A minibinder against a Rheinheimera substrate-binding protein

The starting design was a 74-residue minibinder set against a strand and nearby loops of a transporter substrate-binding domain-containing protein from Rheinheimera. All structures and binding effects described here were computed, and none was measured.

Target sequence: MKGFCVAWLGWLCVIGWEPGLHAAEPPLASLPRAQIYLITEEMPAPDCTESAATQRLRRQLAQFPALRYDIQYVSWPKALAEVARRSDALVYKIARTPSREQRYLWLFPNETSNLHLYTLADQPLRHKSLKQLQQQPGLTIACPAQSAHCEMLRLRGFTKEQIMEVRLTAQTSVERLLLAKRVQFIAVAAEDFRRRMAILQVPPQDYVTGPQVASLTDYLAGGPTLHPALRQLLTRDTVPQP

Starting binder: EFVRLPNGTKMDDDGVGIFIQQAWHRNFGPAASPDSDFDADNPDDVRRLRDVMLERSGFTPEQWDAFLAAYKRA

The predicted pose of the binder on its target:
């Protein structure tokens, strides 16, 4: 009655090398927490009231109750860098432009807006057409660095010498350069310009809306490395149409 | 590298800088020149802005201290 039970159990312990354990099934897809980047210009008002764009984003994302996310306000260059690099990163309010078309996954449109030149009420060139401004010697137009606004100015035929790309800081913005008369015009979307000037307490009679440069539609977008679970959740089935 | 607004939303140092200047100019006058900007080295500016942020914007003292520290890093 002395059985080989111990040898039988010892042989089972050696089976721990089974190929299934070595080839370990990939973890079941899990939905990572999304990191959603907005530009600093969309940060809340000083009373912490969120911008209209942020509120639209939250309403759009409410359609996905399984989605967990954090909203972060960062500089525009950082937002573009993070979405290009991170699989959990999204950027909101990124304009869909020719140079960007193949570099992003365009998830949801936010808003279509008109990009205008703006200037001060006492600017001698304030009534010039876009074509007349393109031909104006010594004209300087400011736009935010790495923005679609700078790209649209280039596509409209403004020269490198006419375009000033501005890094936004606590001390520097395109609006402040205009107010200090450091540039003749700035390129800003209409709603953003009005909101920014109201925050700066600049009355409407002190500035002039100049020519329209472009119409831009901005999106929620992911980068090329967007996590498959986020991509699947946030992408409707969009079979290309002939 | 991030601070949080009272609603939990994150902001980096560049965003904090812009937020603080916007809050300053909203409450204490337009950005006519750099001389009108919030000066973190001026104790009167710091006291005046802190009082507004705690009173009107739902900041705790700890949240304000974190924002001011982030502003000074930028």
């Amino acid at each position: 009655m002395k059985g080989f039970c111990v040898a039988w159990l010892g042989w089972l312990c050696v089976i721990g090398w089974e190929p299934g354990l070595h080839a370990a099934e990939p973890p079941l897809a899990s939905l990572p927490r999304a990191q959603i980047y907005l530009i600093t210009e969309e940060m809340p008002a000083p009373d912490c009231t969120e911008s209209a764009a942020t509120q639209r984003l939250r309403r759009q994302l409410a359609q996905f109750p399984a989605l967990r996310y954090d909203i972060q306000y960062v500089s525009w260059p950082k937002a573009l860098a993070e979405v290009a690099r991170r699989s959990d990163a999204l950027v909101y309010k990124i304009a869909r432009t020719p140079s960007r078309e193949q570099r992003y996954l365009w998830l949801f449109p936010n808003e279509t807006s008109n990009l205008h030149l703006y200037t001060l009420a006492d600017q001698p060139l304030r009534h010039k057409s876009l074509k007349q401004l393109q031909q104006q010697p010594g004209l300087t137009i400011a736009c935010p660095a790495q923005s679609a606004h700078c790209e649209m100015l280039r596509l409209r035929g403004f020269t490198k010498e006419q375009i000033m790309e501005v890094r936004l800081t606590a001390q520097t913005s395109v609006e402040r350069l205009l107010l200090a008369k450091r540039v003749q015009f700035i390129a800003v979307a209409a709603e953003d310009f009005r909101r920014r000037m109201a925050i700066l307490q600049v009355p409407p009679q002190d500035y002039v809306t100049g020519p329209q440069v472009a119409s831009l539609t901005d999106y929620l977008a992911g980068g090329p490395t967007l996590h498959p679970a986020l991509r699947q959740l946030l992408t409707r089935d969009t079979v290309p149409q002939p | 590298e991030f601070v949080r607004l009272p609603n939990g939303t994150k902001m980096d140092d560049d965003g904090v800088g812009i937020f603080i200047q916007q809050a300053w100019h909203r409450n204490f006058g337009p950005a006519a020149s750099p001389d009108s900007d919030f000066d973190a080295d001026n104790p009167d500016d710091v006291r005046r802005l802190r009082d507004v942020m705690l009173e009107r914007s739902g900041f705790t003292p700890e949240q304000w201290d974190a924002f001011l520290a982030a502003y000074k890093r930028a």

The binder's second strand paired with the target's Ile71 and Tyr73 through backbone hydrogen bonds. Its first helix lay across the target's Met43–Pro46 loop and reached Ile199 and Gln201, while binder Asp37 formed a salt bridge with target Arg176. Each mutant below altered the baseline, meaning the best binder up to that point.

1. Leu5Gln/Phe19Leu. Leu5, in the first strand, rested on target Pro44, and Phe19, in the first helix, on target Met43 and Pro46. With these changes, the binder was expected to bind far less tightly. It could not be placed reliably on the target. Both changes probably thinned the hydrophobic cover over this loop, though the pair did not separate their effects.

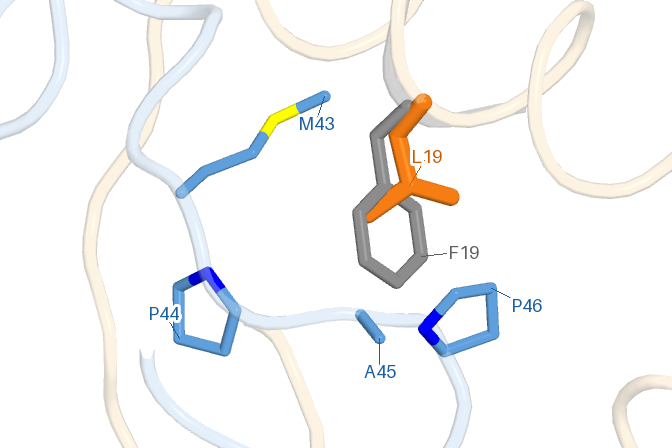
Phe19Leu beside target Met43, Pro44 and Pro46, with the old side chain gray, the new one orange and target residues blue. In every panel, a dashed line is a polar contact in that particular model; some don't hold up in repeat predictions, and the text doesn't count them.

2. Asn7Lys/His25Gln. Loop residue Asn7 grazed target Glu50, and His25, in the first helix, made a hydrogen bond involving backbone with target Gln201. The predicted change in binding was a decrease. No dependable pose emerged, so whatever attraction a lysine might have had for Glu50 apparently did not rescue the pair.

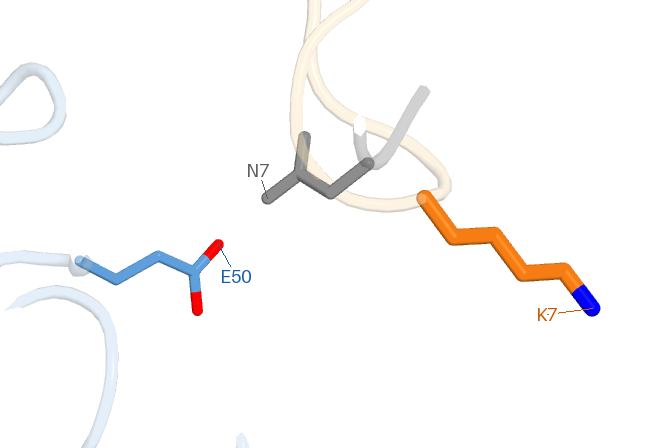
Asn7Lys near target Glu50.

3. Leu5Gln. This time the leucine on target Pro44 was replaced alone. Relative to the baseline, the mutant greatly reduced predicted binding, and its position on the target was uncertain. A polar amide is probably a poor substitute for leucine against a proline ring. This change could by itself account for the first result, leaving Phe19Leu unjudged.

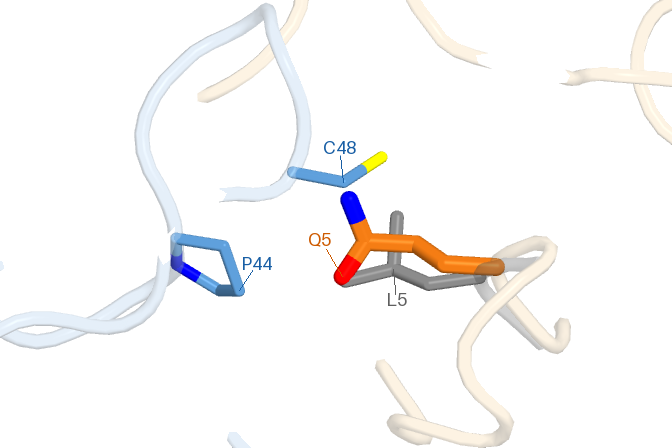
Leu5Gln laid onto the baseline pose, with target Pro44 and Cys48.

4. Pro30Arg. Pro30, in the loop after the first helix, only brushed target Leu200 and Gln201. The change seemed to leave predicted affinity intact and was not kept. The arginine found no lasting partner, suggesting a position at the margin of the interface.

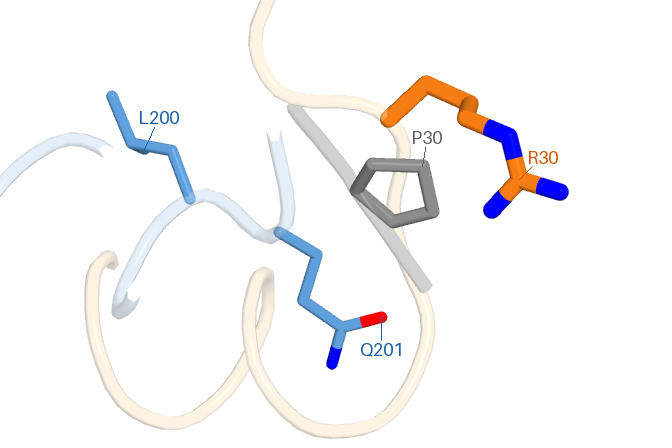
Pro30Arg near target Leu200 and Gln201.

5. Lys10Arg/Phe19Gly. Lys10 paired its backbone with target Ile71 and Tyr73 and leaned on Gln72, while Phe19 covered target Met43 and Pro46. With both replaced, the binder was expected to bind much more weakly, and no convincing complex formed. Glycine removes the whole aromatic side chain and tends to destabilize helices, a plausible cause, although the arginine may have shared the blame.

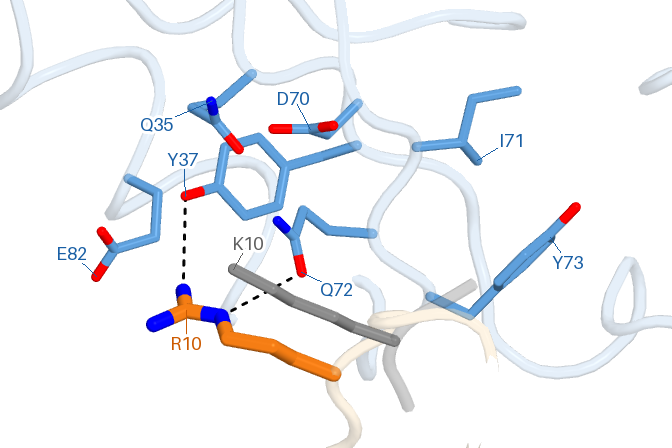
Lys10Arg beside target Ile71, Gln72 and Tyr73.

6. Lys10Arg/Asp12Glu. Both positions lay in the pairing strand, with Lys10 against target Ile71 to Tyr73, and Asp12 bonded to the backbone of target Tyr73 and touching Val74. The computed effect on binding was a decrease, with no trustworthy pose. Both charges were conserved, so side-chain size or shape may have mattered.

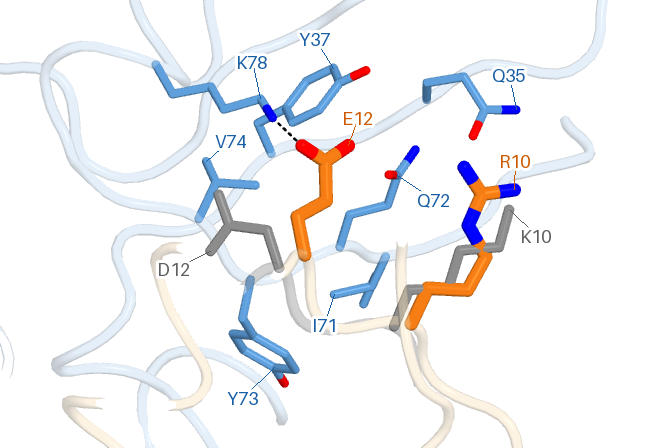
Lys10Arg/Asp12Glu along target Ile71 to Val74, with Lys78 nearby.

7. Ile18Val/Pro34Ala. Ile18, in the first helix, nestled among target Thr40, Met43, Leu168 and Thr169, while loop residue Pro34 scarcely reached target Arg176. The mutant lowered predicted binding, and its placement was unresolved. Valine may have underfilled the space, or alanine may have loosened the loop.

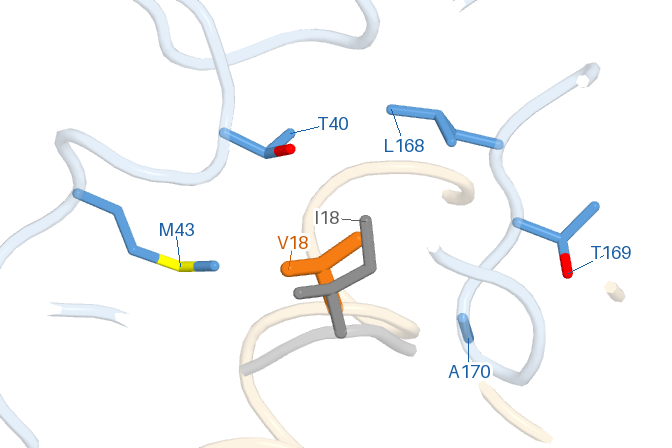
Ile18Val among target Thr40, Met43, Leu168 and Thr169.

8. Asp12Glu/Arg26Ala. Asp12 contacted target Tyr73 and Val74, and Arg26, in the first helix, lay on target Pro46 with a hydrogen bond involving backbone to Gln201. The pair seemed to enhance predicted affinity and became the baseline. Glu12 kept the strand pairing and, being one methylene longer, reached a salt bridge with target Lys78. Ala26 retained the arginine's contacts, so the long side chain appeared dispensable. Binder Leu5 gained contact with target Tyr73, while binder Phe2 and Thr9 loosened from the target strand. Neither change was isolated, but the result made Lys10Arg the likelier culprit in mutant 6.

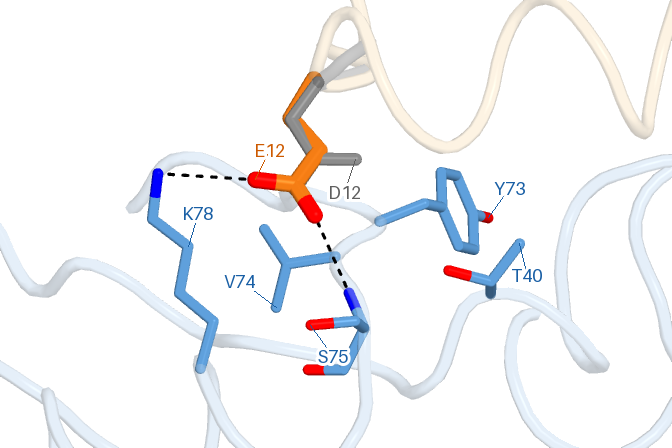
Asp12Glu with target Tyr73, Val74 and Lys78.

9. Thr9Lys/Asp37Gln. Thr9, in the pairing strand, now lightly touched target Glu50, Arg58, Ile71 and Tyr73, and Asp37 held its salt bridge to target Arg176. With these changes, the binder was expected to bind far less tightly, and it had no reliable pose. Neutral glutamine cannot form that salt bridge, and a lysine near Arg58 may have added repulsion.

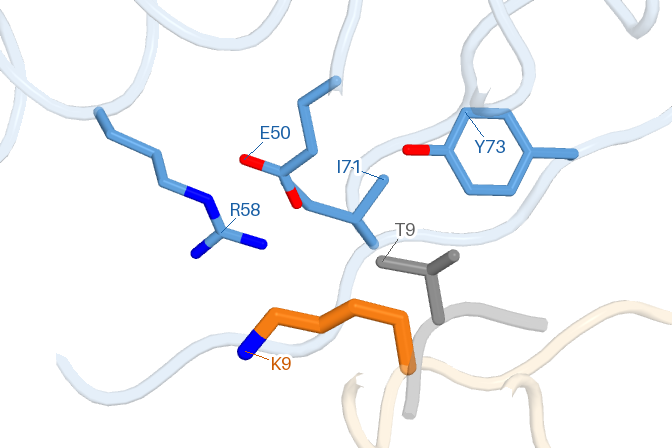
Thr9Lys among target Glu50, Arg58, Ile71 and Tyr73.

10. Asn7Asp/Glu12Leu. In this baseline Asn7 hydrogen-bonded to target Glu50, and Glu12 paired with target Tyr73 and bridged to Lys78. The predicted change in binding was a large decrease, and the binder's position became doubtful. Electrostatics offered a likely explanation at either site, since aspartate would face another acid and leucine could not pair with the lysine's charge.

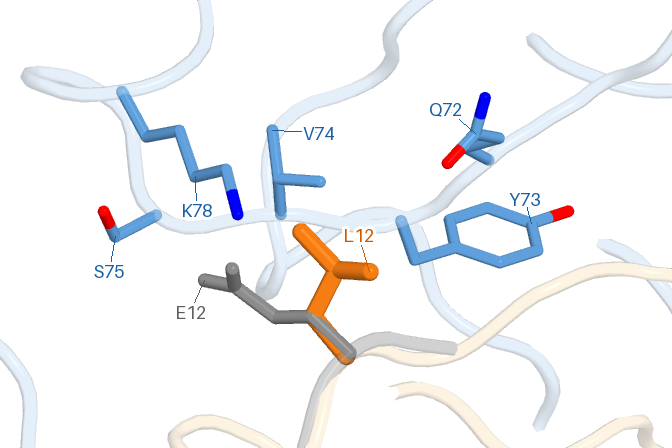
Glu12Leu laid onto the baseline pose, with target Tyr73, Val74 and Lys78.

11. Ser57Ala. Ser57, in the second helix, hydrogen-bonded to the backbone of target Pro46 and touched Asp47. Compared with the baseline, the mutant improved predicted binding, and it was carried forward. Ala57 stayed against Asp47 but lost the hydrogen bond, so the contacts did not explain the gain. Alanine's stronger preference for helices may have helped.

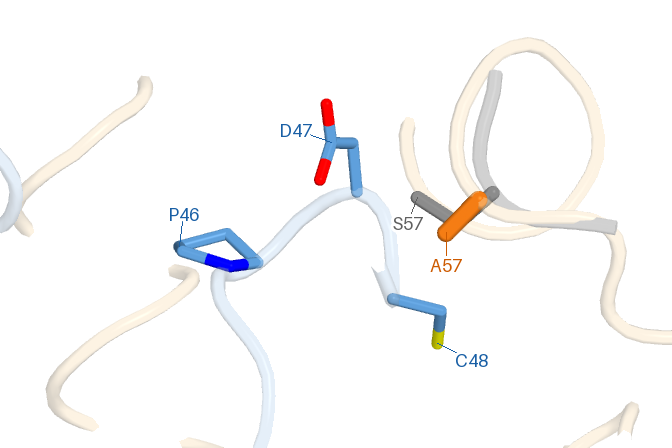
Ser57Ala beside target Pro46, Asp47 and Cys48.

12. Gln22Glu. Gln22, in the first helix, packed against target Ile199. The change seemed to diminish predicted affinity sharply. Glu22 left Ile199, touched target Met43 and even formed a salt bridge with target Arg196. The cost of partly burying a charge among hydrophobic residues probably outweighed that new pairing.

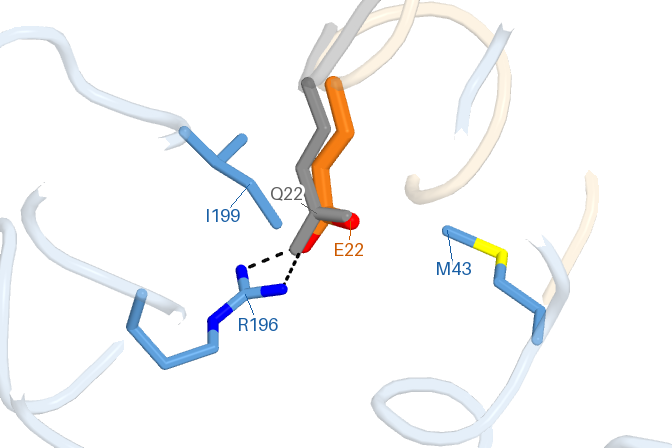
Gln22Glu with target Met43, Arg196 and Ile199.

13. Asp14Glu/Gly15Lys. Early in the first helix, Asp14 skimmed target Ser75, and Gly15 only just reached target Thr40 and Met43. With these changes, the binder was expected to bind more tightly, and it became the baseline. Glu14 remained peripheral, whereas Lys15 lay along target Met43, Tyr73, Val74 and Ser75 and hydrogen-bonded to the backbone of Thr40 and Glu42. It probably filled space that glycine had left empty, though it was not tested alone. Binder Phe2 and Thr9 returned to the target strand, while binder Lys10 lost its bond to target Ile71 and binder Phe19 moved off target Pro46.

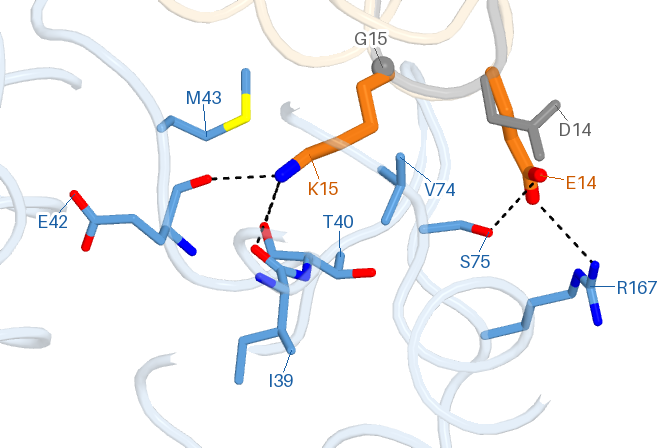
Asp14Glu/Gly15Lys with target Thr40, Glu42, Met43, Val74 and Ser75.

14. Lys15Arg/Phe59Lys. Lys15 sat between the target's Thr40–Met43 loop and Tyr73–Ser75, and Phe59, in a loop after the second helix, rested on target Cys48. The computed effect on binding was a steep decrease. Arg15 added backbone hydrogen bonds to target Leu38, Ile39 and Val74 but no longer packed on Met43 or Ser75. Lys59 hardly reached Cys48, which binder Phe19 also left, and binder His25 lost a hydrogen bond to target Arg176. Lost hydrophobic packing may have outweighed the extra bonds, but either change could have been responsible.

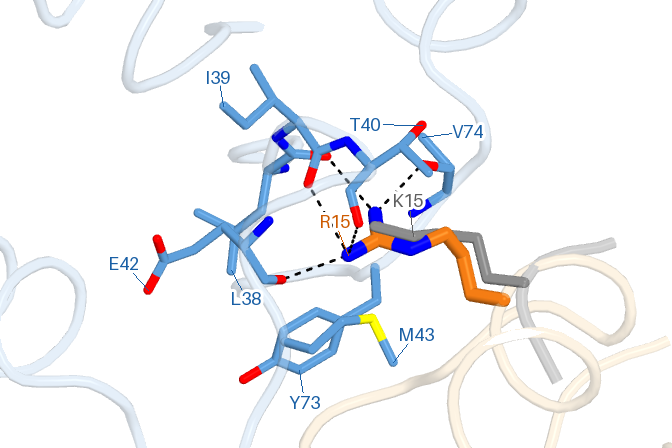
Lys15Arg with target Leu38 to Thr40, Glu42, Met43, Tyr73 and Val74.

15. Pro30Arg. In the current baseline, Pro30 still made only glancing contact with target Leu200 and Gln201. The mutant did essentially nothing to predicted binding and was not retained. Arg30 now hydrogen-bonded to the backbone of target Gln201, while binder His25 lost its bond to target Arg176, perhaps an even trade.

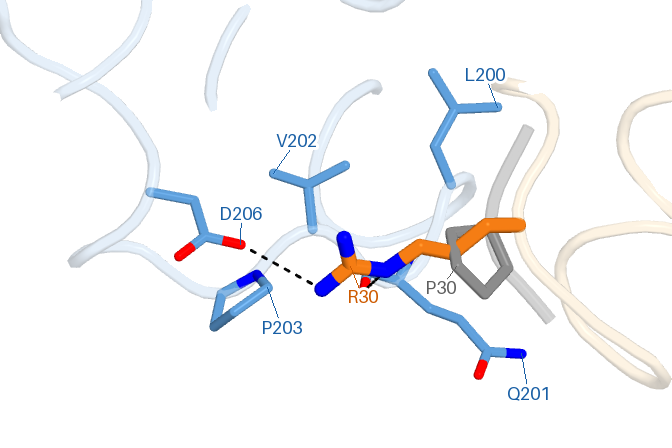
Pro30Arg near target Leu200, Gln201 and Val202.

The best design was mutant 13, carrying Asp12Glu/Asp14Glu/Gly15Lys/Arg26Ala/Ser57Ala. It had a confidently modelled interface and was predicted to bind far better than the start.

Final binder: EFVRLPNGTKMEDEKVGIFIQQAWHANFGPAASPDSDFDADNPDDVRRLRDVMLERAGFTPEQWDAFLAAYKRA

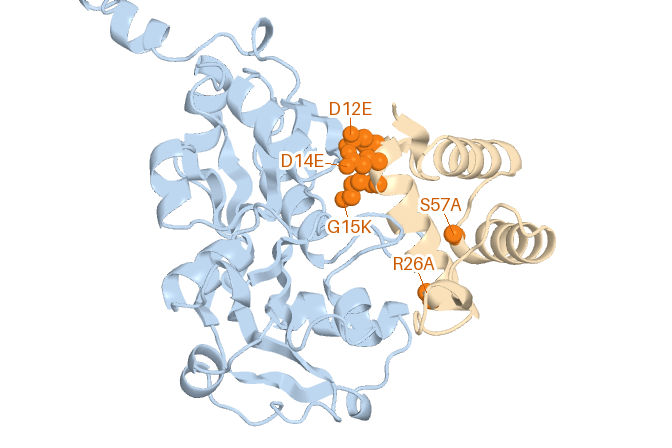
The final complex, with the target pale blue, the binder pale orange and side chains that differ from the start as orange spheres.

The predictions favored a binder that paired a strand with target Tyr73 and covered the target's Met43–Cys48 loop with hydrophobic side chains. On the binder, the clearest requirements were a nonpolar residue such as leucine at 5, neutral glutamine rather than glutamate at 22, and alanine rather than serine at 57. Met11, Ile18, Phe19 and Phe59 completed the hydrophobic face, although none was tested alone.

Paired changes also favored lysine at binder position 15, reaching the target's backbone, a small residue at 26, and an acid at 37 facing target Arg176. Glutamate suited position 12, though its salt bridge to target Lys78 was absent from the final model. Position 30 accepted proline or arginine. The predictions argued against polar replacements in the hydrophobic face and, less certainly, against arginine at 10 or an acid facing target Glu50. An added salt bridge or hydrogen bond did not reliably improve predicted binding, particularly where packing was lost.